User: The target is a NIPSNAP domain-containing protein from a Gemmatimonadota bacterium.

Target sequence: MLKKLMTISLLSSVSISCADAQTRTDAQATPEATRISIASYSVRFSDIPAFAALYRGAAVPIMETLVEDGMITGYGVWMHNTGGKYNLRWHLAGMEGTNFEQAWTAINTGVDAADSEALEAFNRSILAHKDEIWNLGARNVESPTEAAYLYENLFKVNRADLARWNELWGEVLPAFDEAISDGLMRGYVVEEHNMGGEFNWNLVVFFDDWDTIDDAQVVFFENIPLDHEIWTMATAHKDELWAQMPDMN

Starting binder sequence: MTPEELYELLLEELEKFAAENGKTLEEVLENPMKYPGLKDKIKELSAGFNDDDFKFILDKLAEEGDKYYFIQNQLAYYWIEKLVERES

A model of the two together, with the target as the first chain:
């Protein structure tokens, strides 16, 4: 079952140390995010440049204000590299108390005020839309919104196996910490949620350089080879590679 | 060249790139991370595209469903890069 998927699979990790450039605080004072809200869209690729212009011209100034006011802790936008229903990903990062609905509403209202026609055009271009909220867990990443690439390893893990699953990943992640120290990966974040859905556990790996992604696969397979127990605990698996949109931060 | 001719040239050159790696273009696009030069090749081939070229070619690639998904991603990326440069 996983043979065809394993040629695509990738892994990860980085230390979290300080705030990135889109926060207003000193590098050491920015709160570490504990939740992420992700709006995923299916649009034609030929419509994405118009979205990018709207994002840079209208959305970014509003989100910078939301970061300054402490309503969110960060944001970013990505394009999907490797096929799938959704090809545009926009996230807001926050804390346990963050009201993401209010934050998205403020963004939509402000973008509408700034360029209502462009927002209407973007809304008409949307072929599909999904919203997700994930809790952030184990991590080793610095300035994840500065990464050039984001690689997702999505799993559906049976609830009965989650304790063992997390124990096994606890044994594996130190090798990924070493890979980060060696410059193969920028970092990783584990994302979890306990609501129904296709996937409930995600290892997100960040990269600065396309050319290191394949080398990181070697680290992955050396530490969780195809016969590793971990592969028996997931009922679904999917890999997705996203590239940060150019000069969006 | 016309946008149609640029589309055909783009695919022909990428098929040559794949053949140099002992693969079909479809096989390369199933796992593009294994081919580091692929991104640079797409960037090179699209360097002369204007906005009309990008739009036509992206829309034409999309007619084949997900077959050319990675190429679409890279062309959109480089189009955005060019638009950002014009604003600065």
């Amino acid at each position: 079952m996983l043979k065809k998927l394993m040629t695509i699979s990738l892994l990860s990790s980085v230390s979290i140390s300080c705030a990135d450039a889109q926060t207003r605080t000193d590098a050491q004072a920015t709160p570490e995010a504990t939740r992420i809200s992700i709006a995923s869209y299916s649009v034609r690729f030929s419509d994405i440049p118009a979205f990018a212009a709207l994002y840079r011209g209208a959305a970014v100034p509003i989100m910078e204000t939301l970061v300054e006011d402490g309503m969110i802790t960060g944001y970013g936008v990505w394009m999907h590299n490797t096929g799938g229903k959704y090809n545009l990903r926009w996230h807001l990062a926050g804390m346990e108390g963050t009201n993401f609905e209010q934050a998205w509403t403020a963004i939509n209202t402000g973008v509408d005020a700034a360029d209502s026609e462009a927002l209407e055009a973007f809304n008409r271009s949307i072929l599909a839309h999904k919203d997700e909220i994930w809790n952030l867990g184990a991590r080793n990443v610095e300035s994840p919104t500065e990464a050039a690439y984001l690689y997702e390893n999505l799993f559906k893990v049976n609830r009965a196996d989650l304790a063992r699953w997390n124990e096994l990943w606890g044994e594996v992640l130190p090798a990924f910490d070493e890979a980060i120290s060696d410059g193969l990966m920028r970092g990783y974040v584990v994302e979890e949620h306990n609501m129904g859905g296709e996937f409930n556990w995600n290892l997100v790996v960040f990269f600065d350089d396309w050319d290191t992604i394949d080398d990181a696969q070697v680290v992955f397979f050396e530490n969780i080879p195809l016969d590793h127990e971990i592969w028996t605990m997931a009922t679904a698996h999917k890999d997705e590679l996203w590239a940060q949109m150019p000069d969006m931060n | 060249m016309t946008p149609e001719e640029l589309y055909e040239l783009l695919l022909e050159e990428l098929e040559k790139f794949a053949a140099e790696n002992g693969k079909t273009l479809e096989e390369v696009l199933e796992n593009p991370m294994k081919y580091p030069g692929l991104k640079d090749k797409i960037k090179e081939l699209s360097a002369g595209f204007n906005d009309d070229d990008f739009k036509f070619i992206l829309d034409k690639l999309a007619e084949e469903g997900d077959k050319y998904y990675f190429i679409q991603n890279q062309l959109a990326y480089y189009w955005i890069e060019k638009l950002v440069e014009r604003e600065s």

Advisor: All the structures and binding effects that follow come from computation rather than measurement.

User: What does P32V/I80L do to the binder?

Advisor: The pair is predicted to be tolerated, and the starting design remains the baseline. In a binder loop, V32 grazes target W210 much as proline does. On helix 5, I80 rests against target P49, A52, M79 and P246, while leucine keeps only A52 and P246. Binder L83 picks up P49, which may compensate.

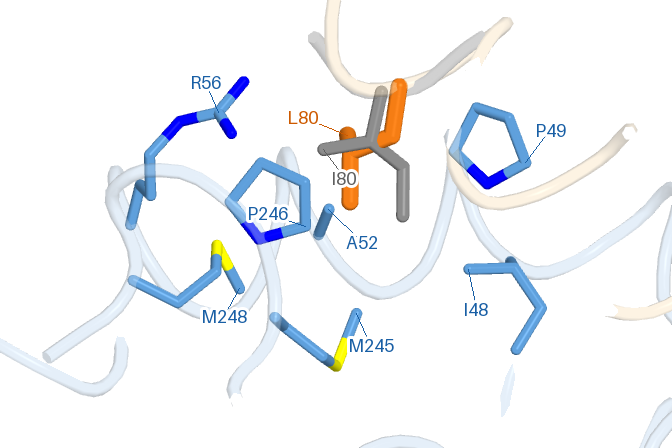
I80L near target P49, A52 and P246, with the old side chain gray, the new one orange and target residues blue. Dashes in these pictures mark polar contacts in a single prediction; the description keeps to bonds found in a majority of the models.

User: And N31Y/E87Y?

Advisor: This mutant ranks level with the baseline and is not kept. Loop residue 31 only brushes the target, at T7 and I8 as asparagine and at D214 as tyrosine. Y87, at the end of helix 5, gives up the glutamate's salt bridge to target R56. That bridge may matter little, though new packing by binder P32 and K34 could mask its loss.

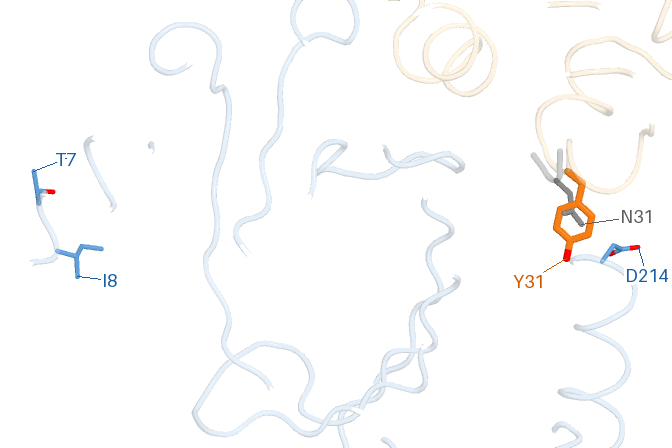
N31Y with target T7, I8 and D214.

User: How does Q72H fare?

Advisor: Computed binding goes down sharply. Q72, on helix 5, lies against target F45. The mutant has no reliable predicted pose, so its contacts cannot explain the drop. Perhaps a rigid imidazole ring fits poorly where flexible glutamine can adapt.

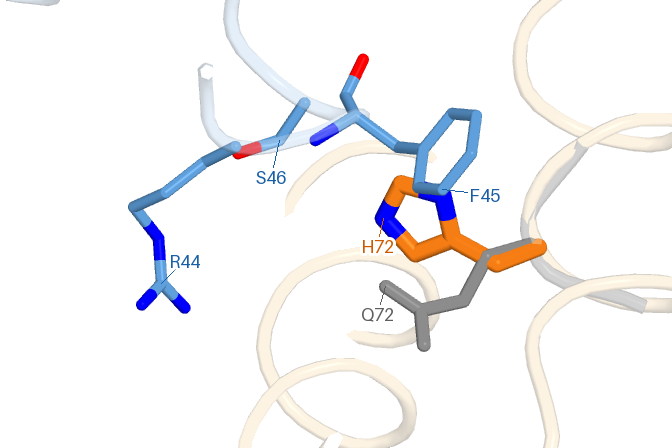
Q72H, laid onto the baseline pose, beside target R44, F45 and S46.

User: What about K34L/L58F?

Advisor: It is much less likely to bind, by the model. Leucine in the binder loop cannot form K34's salt bridge with target D214. On helix 4, F58 meets target F45 and S46 as L58 does, but binder D59 loses its hydrogen bond to S46 and binder A76 comes off F45. The larger ring may disturb this patch, although either mutation could be responsible.

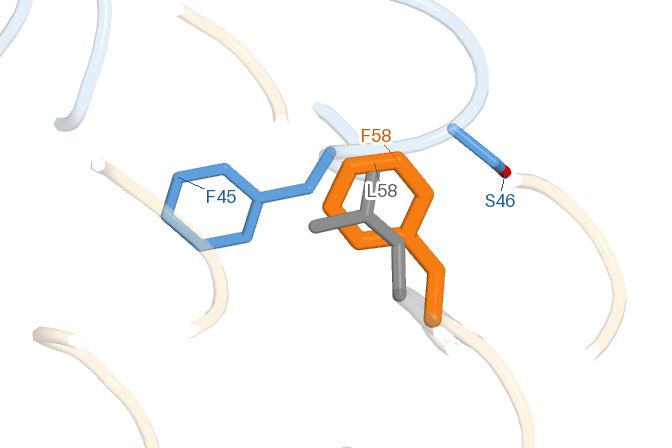
L58F with target F45 and S46.

User: What happens with K34M/F70G?

Advisor: The mutant ranks lower. Neither new residue holds a steady contact: M34 lacks the charge to pair with target D214, and G70 has no side chain to replace the ring lying on target N81 and W210. Glycine also tends to destabilize helices, so helix 5 itself may suffer.

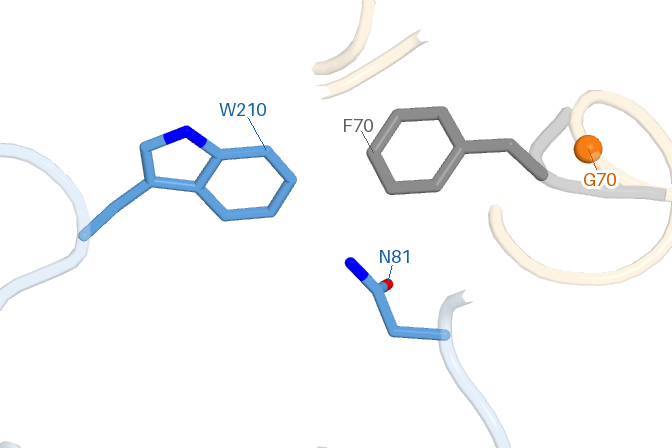
F70G with target N81 and W210.

User: And F70L/A76Y?

Advisor: These are predicted to be severely damaging. In the baseline, binder F70 covers target N81 and W210, and the small A76 sits against target F45. The mutant cannot be placed with confidence, so any cause is conjecture: tyrosine may be too bulky, or leucine a poor substitute for a flat ring.

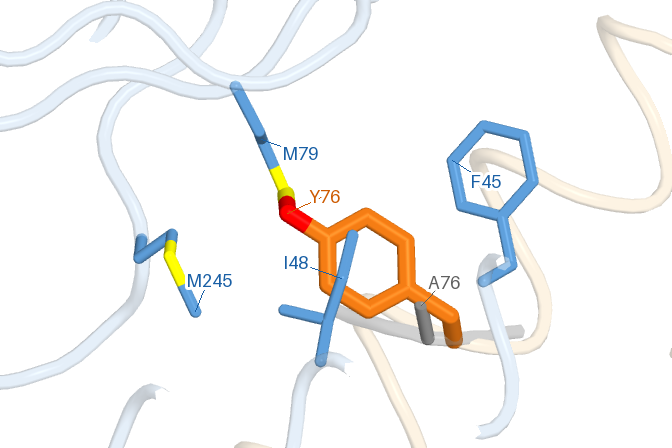
A76Y near target F45, I48, M79 and M245.

User: What is the effect of M33S/Y35K?

Advisor: Computed binding is about unchanged, and the baseline stays. M33 reaches from a binder loop into a hydrophobic patch formed by target Y151, W210, I213 and L241. Serine keeps only W210 but adds a hydrogen bond to target D214, while binder P32 also settles on W210. These gains may offset the lost packing. Position 35 has no stable contact either way.

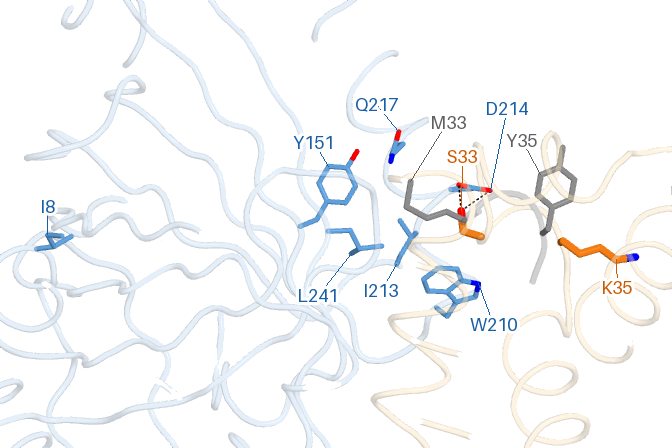
M33S/Y35K with target Y151, W210, I213, D214 and L241.

User: How about K39R/V84I?

Advisor: This mutant ranks higher and becomes the baseline. On helix 3, R39 keeps the lysine's hydrogen bond to target Y149 and its packing on W210. On helix 5, I84 stays against target R56 but no longer meets D247. The contacts offer no clear explanation. Arginine's flat guanidinium group may suit the aromatic neighbors, or isoleucine may favor the helix more than valine does.

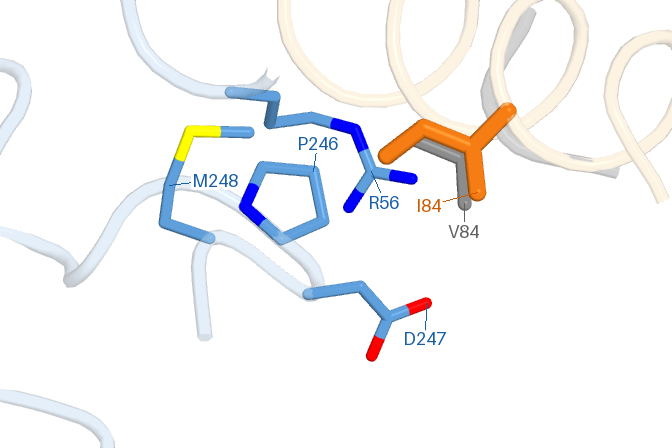
V84I with target R56, P246, D247 and M248.

User: What does Y69R/Q74H do?

Advisor: It is predicted to be tolerated, without displacing the baseline. Y69, on helix 5, lies along target F45 and H80 through G83. Arginine retains F45 and G83 and hydrogen-bonds to target H80 and the backbone of T82, G84 and Y86, so polar bonds seem able to replace some ring packing. H74 bonds to target N81, which Q74 only skims. Binder K34 loses its salt bridge, suggesting that it is not essential.

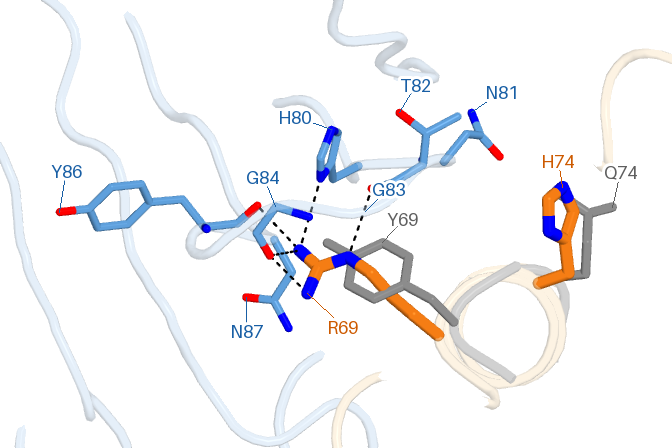
Y69R/Q74H with target H80, N81, T82, G83, G84 and Y86.

User: And Y69F/A76I?

Advisor: The mutant ranks far lower. Lacking the hydroxyl, F69 keeps target F45 and H80 and meets N87, but leaves N81, T82 and G83. I76 extends beyond alanine's F45 contact to target I48, P49 and M79, while binder I80 loses M79. The branched side chain may be wedging into a tight space, though the change at 69 could also contribute.

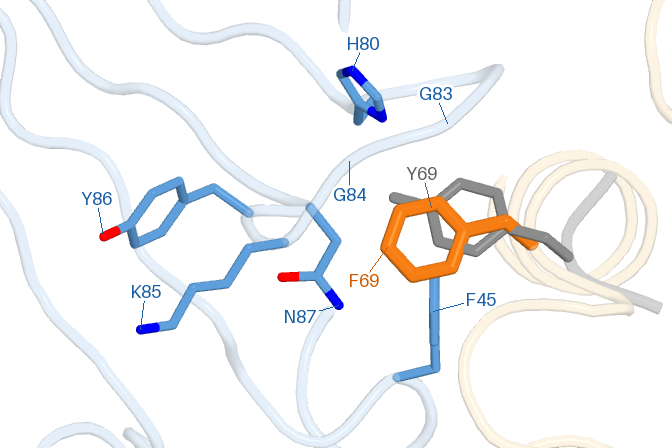
Y69F with target F45, H80, G83 and N87.

User: What comes of Y77V/L83F?

Advisor: Computed binding falls steeply. Both sites are on helix 5. V77 still touches target M79 and P246, but probably covers them less fully than tyrosine. F83 trades a glancing contact with target P49 for packing on A53, and binder I80 loses M79. Shrinking one side chain while enlarging the other may change how the helix sits.

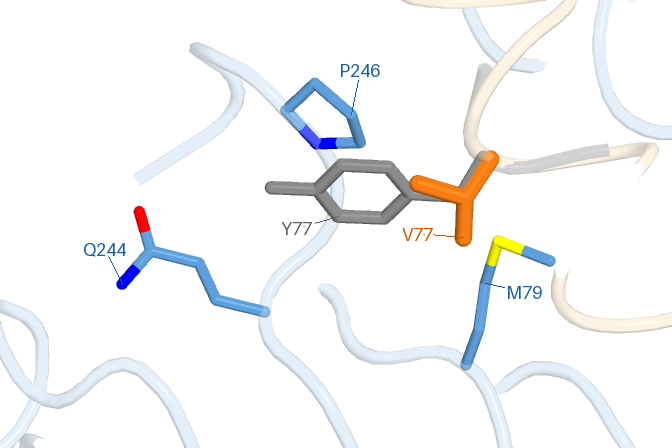
Y77V with target M79, Q244 and P246.

User: What about F70H/L83Y?

Advisor: By the model, it is far less likely to bind. H70 stays on target W210 and adds hydrogen bonds to N81, while Y83 reaches target A53. However, binder Y77 and I80 both lose target M79, and binder K34 loses its salt bridge. Both mutants with a ring at 83 fare badly, as do all those replacing F70, but none isolates either position.

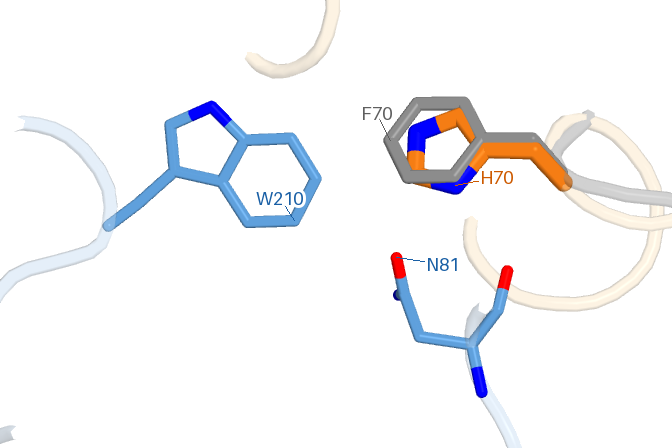
F70H with target N81 and W210.

User: How does R39F/I84E turn out?

Advisor: It is predicted to be highly damaging. F39 keeps target W210 but cannot hydrogen-bond to Y149, and binder F70 slips off W210. E84 forms a salt bridge with target R56, yet also puts a negative charge near target D247. Repulsion there may cancel the bridge's benefit, and the losses around position 39 may add to the cost.

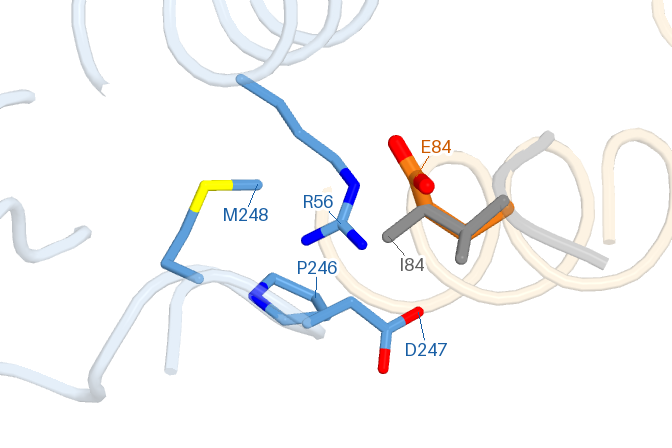
I84E with target R56, P246 and D247.

User: And D59Q?

Advisor: Computed binding goes down. D59, on helix 4, hydrogen-bonds to target S46, whereas glutamine hardly reaches that residue, and binder W79 loses S46 too. A short, negative side chain appears to suit this spot, which also lies near the positive target R44.

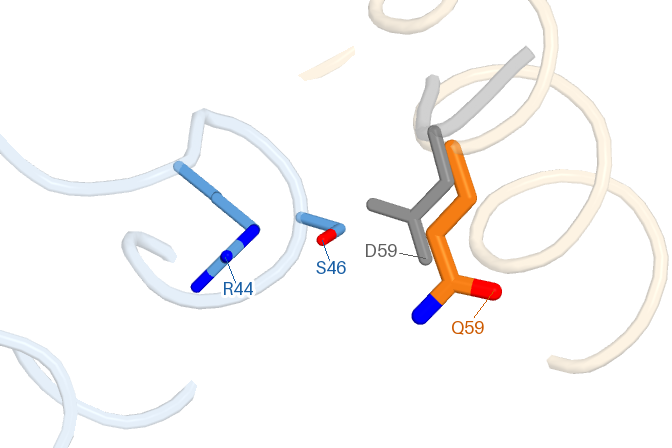
D59Q with target R44 and S46.

User: What does E87D do?

Advisor: The mutant ranks about the same, so the baseline holds. Aspartate keeps the charge but is shorter, and the salt bridge to target R56 disappears. Together with the earlier tyrosine at 87, this suggests that the bridge adds little.

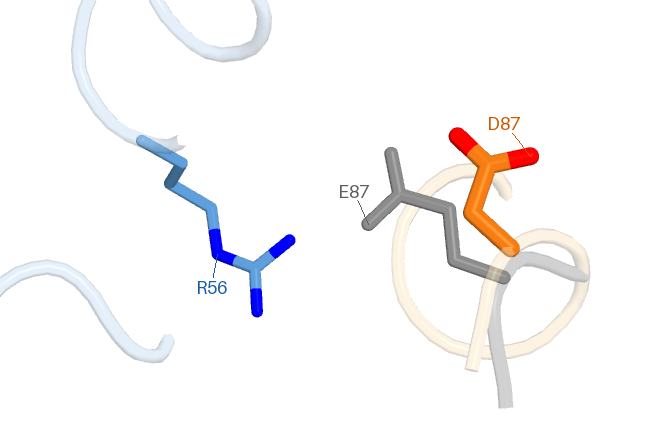
E87D with target R56.

User: And A76L?

Advisor: It ranks much lower. Like isoleucine, leucine adds target I48, P49 and M79 to alanine's contact with F45. Meanwhile binder N73 loses F45, binder I80 loses M79, and even the distant binder M33 loses target L241. This mutation stands alone, so bulk at 76 looks sufficient to do harm, probably by pushing helix 5 out of position. That would also fit the tyrosine and isoleucine mutants.

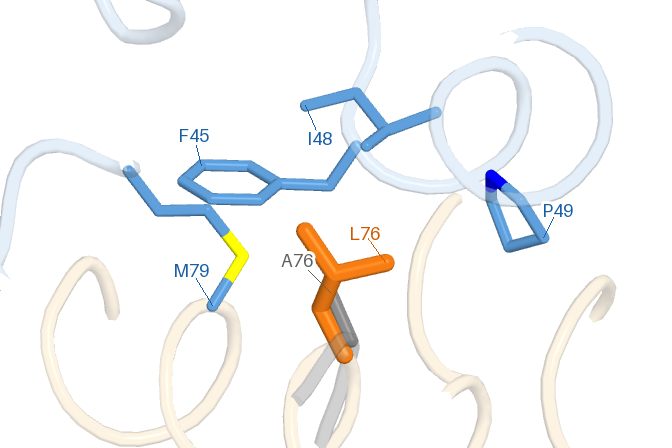
A76L with target F45, I48, P49 and M79.

User: What happens with L58A/Q74K?

Advisor: This mutant is less likely to bind, by the model. A58 keeps target S46 but is too short to reach F45 as leucine does. K74 gains a hydrogen bond to target N81, while binder N73 loses its own bond there and binder Y77 loses target M79. Uncovering part of F45 is a plausible cost, but the two effects cannot be separated.

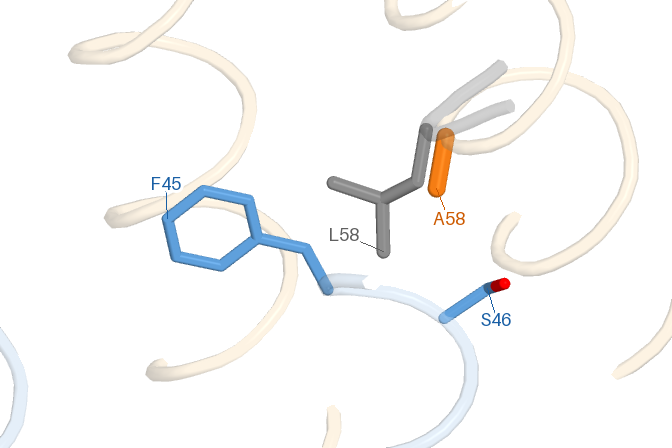
L58A with target F45 and S46.

User: How does N73A fare?

Advisor: It is predicted to be advantageous and becomes the baseline. On helix 5, alanine gives up the asparagine's hydrogen bonds to target N81 and the H80 backbone, but still packs on F45 and N81. Binder Q74 now bonds to N81, binder Y69 bonds to the target G84 backbone, and binder M33 gains target Y151, although binder I80 loses M79. Alanine favors helices and avoids burying a polar amide, which may outweigh the lost bonds.

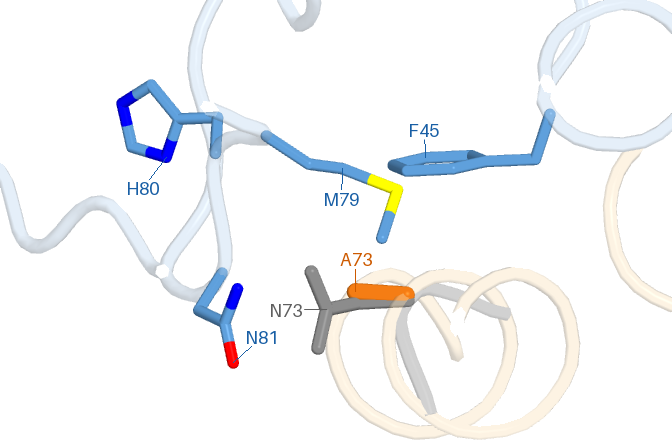
N73A with target F45, M79, H80 and N81.

User: Which design is best overall?

Advisor: The one carrying K39R/N73A/V84I, which ranks far higher than the start and has a confidently predicted interface.

Final binder sequence: MTPEELYELLLEELEKFAAENGKTLEEVLENPMKYPGLRDKIKELSAGFNDDDFKFILDKLAEEGDKYYFIQAQLAYYWIEKLIERES

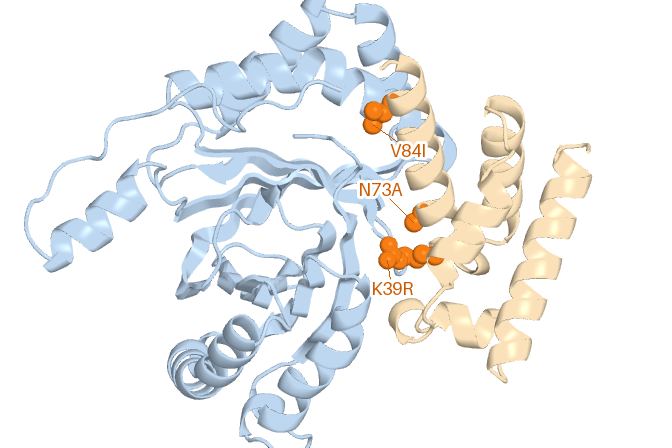
The whole final complex, with the target pale blue, the binder pale orange and the side chains that differ from the start as orange spheres.

User: What does this target want from a binder?

Advisor: The predictions favor a closely fitted helix 5 running across target F45, P49, M79, N81 and P246. On the binder, they favor alanine at 73 and 76 and glutamine at 72, all against F45, with a short, acidic D59 bonding to target S46.

Paired mutations give less certain support for a medium aliphatic residue at binder 58, aromatics at 70 and 77, and a hydrophobic residue at 84. Binder 39 seems to want a long hydrogen-bond donor spanning target Y149 and W210, and binder 69 a large side chain with a polar tip, such as tyrosine or arginine, for the target's N81 to Y86 loop. Binder positions 31, 32, 33, 35 and 87 appear more forgiving.

The predictions argue most clearly against bulk at binder 76 and histidine at 72, and more tentatively against rings at 58 or 83 and a negative charge beside target D247. Here they favor a snug fit over added contacts or hydrogen bonds.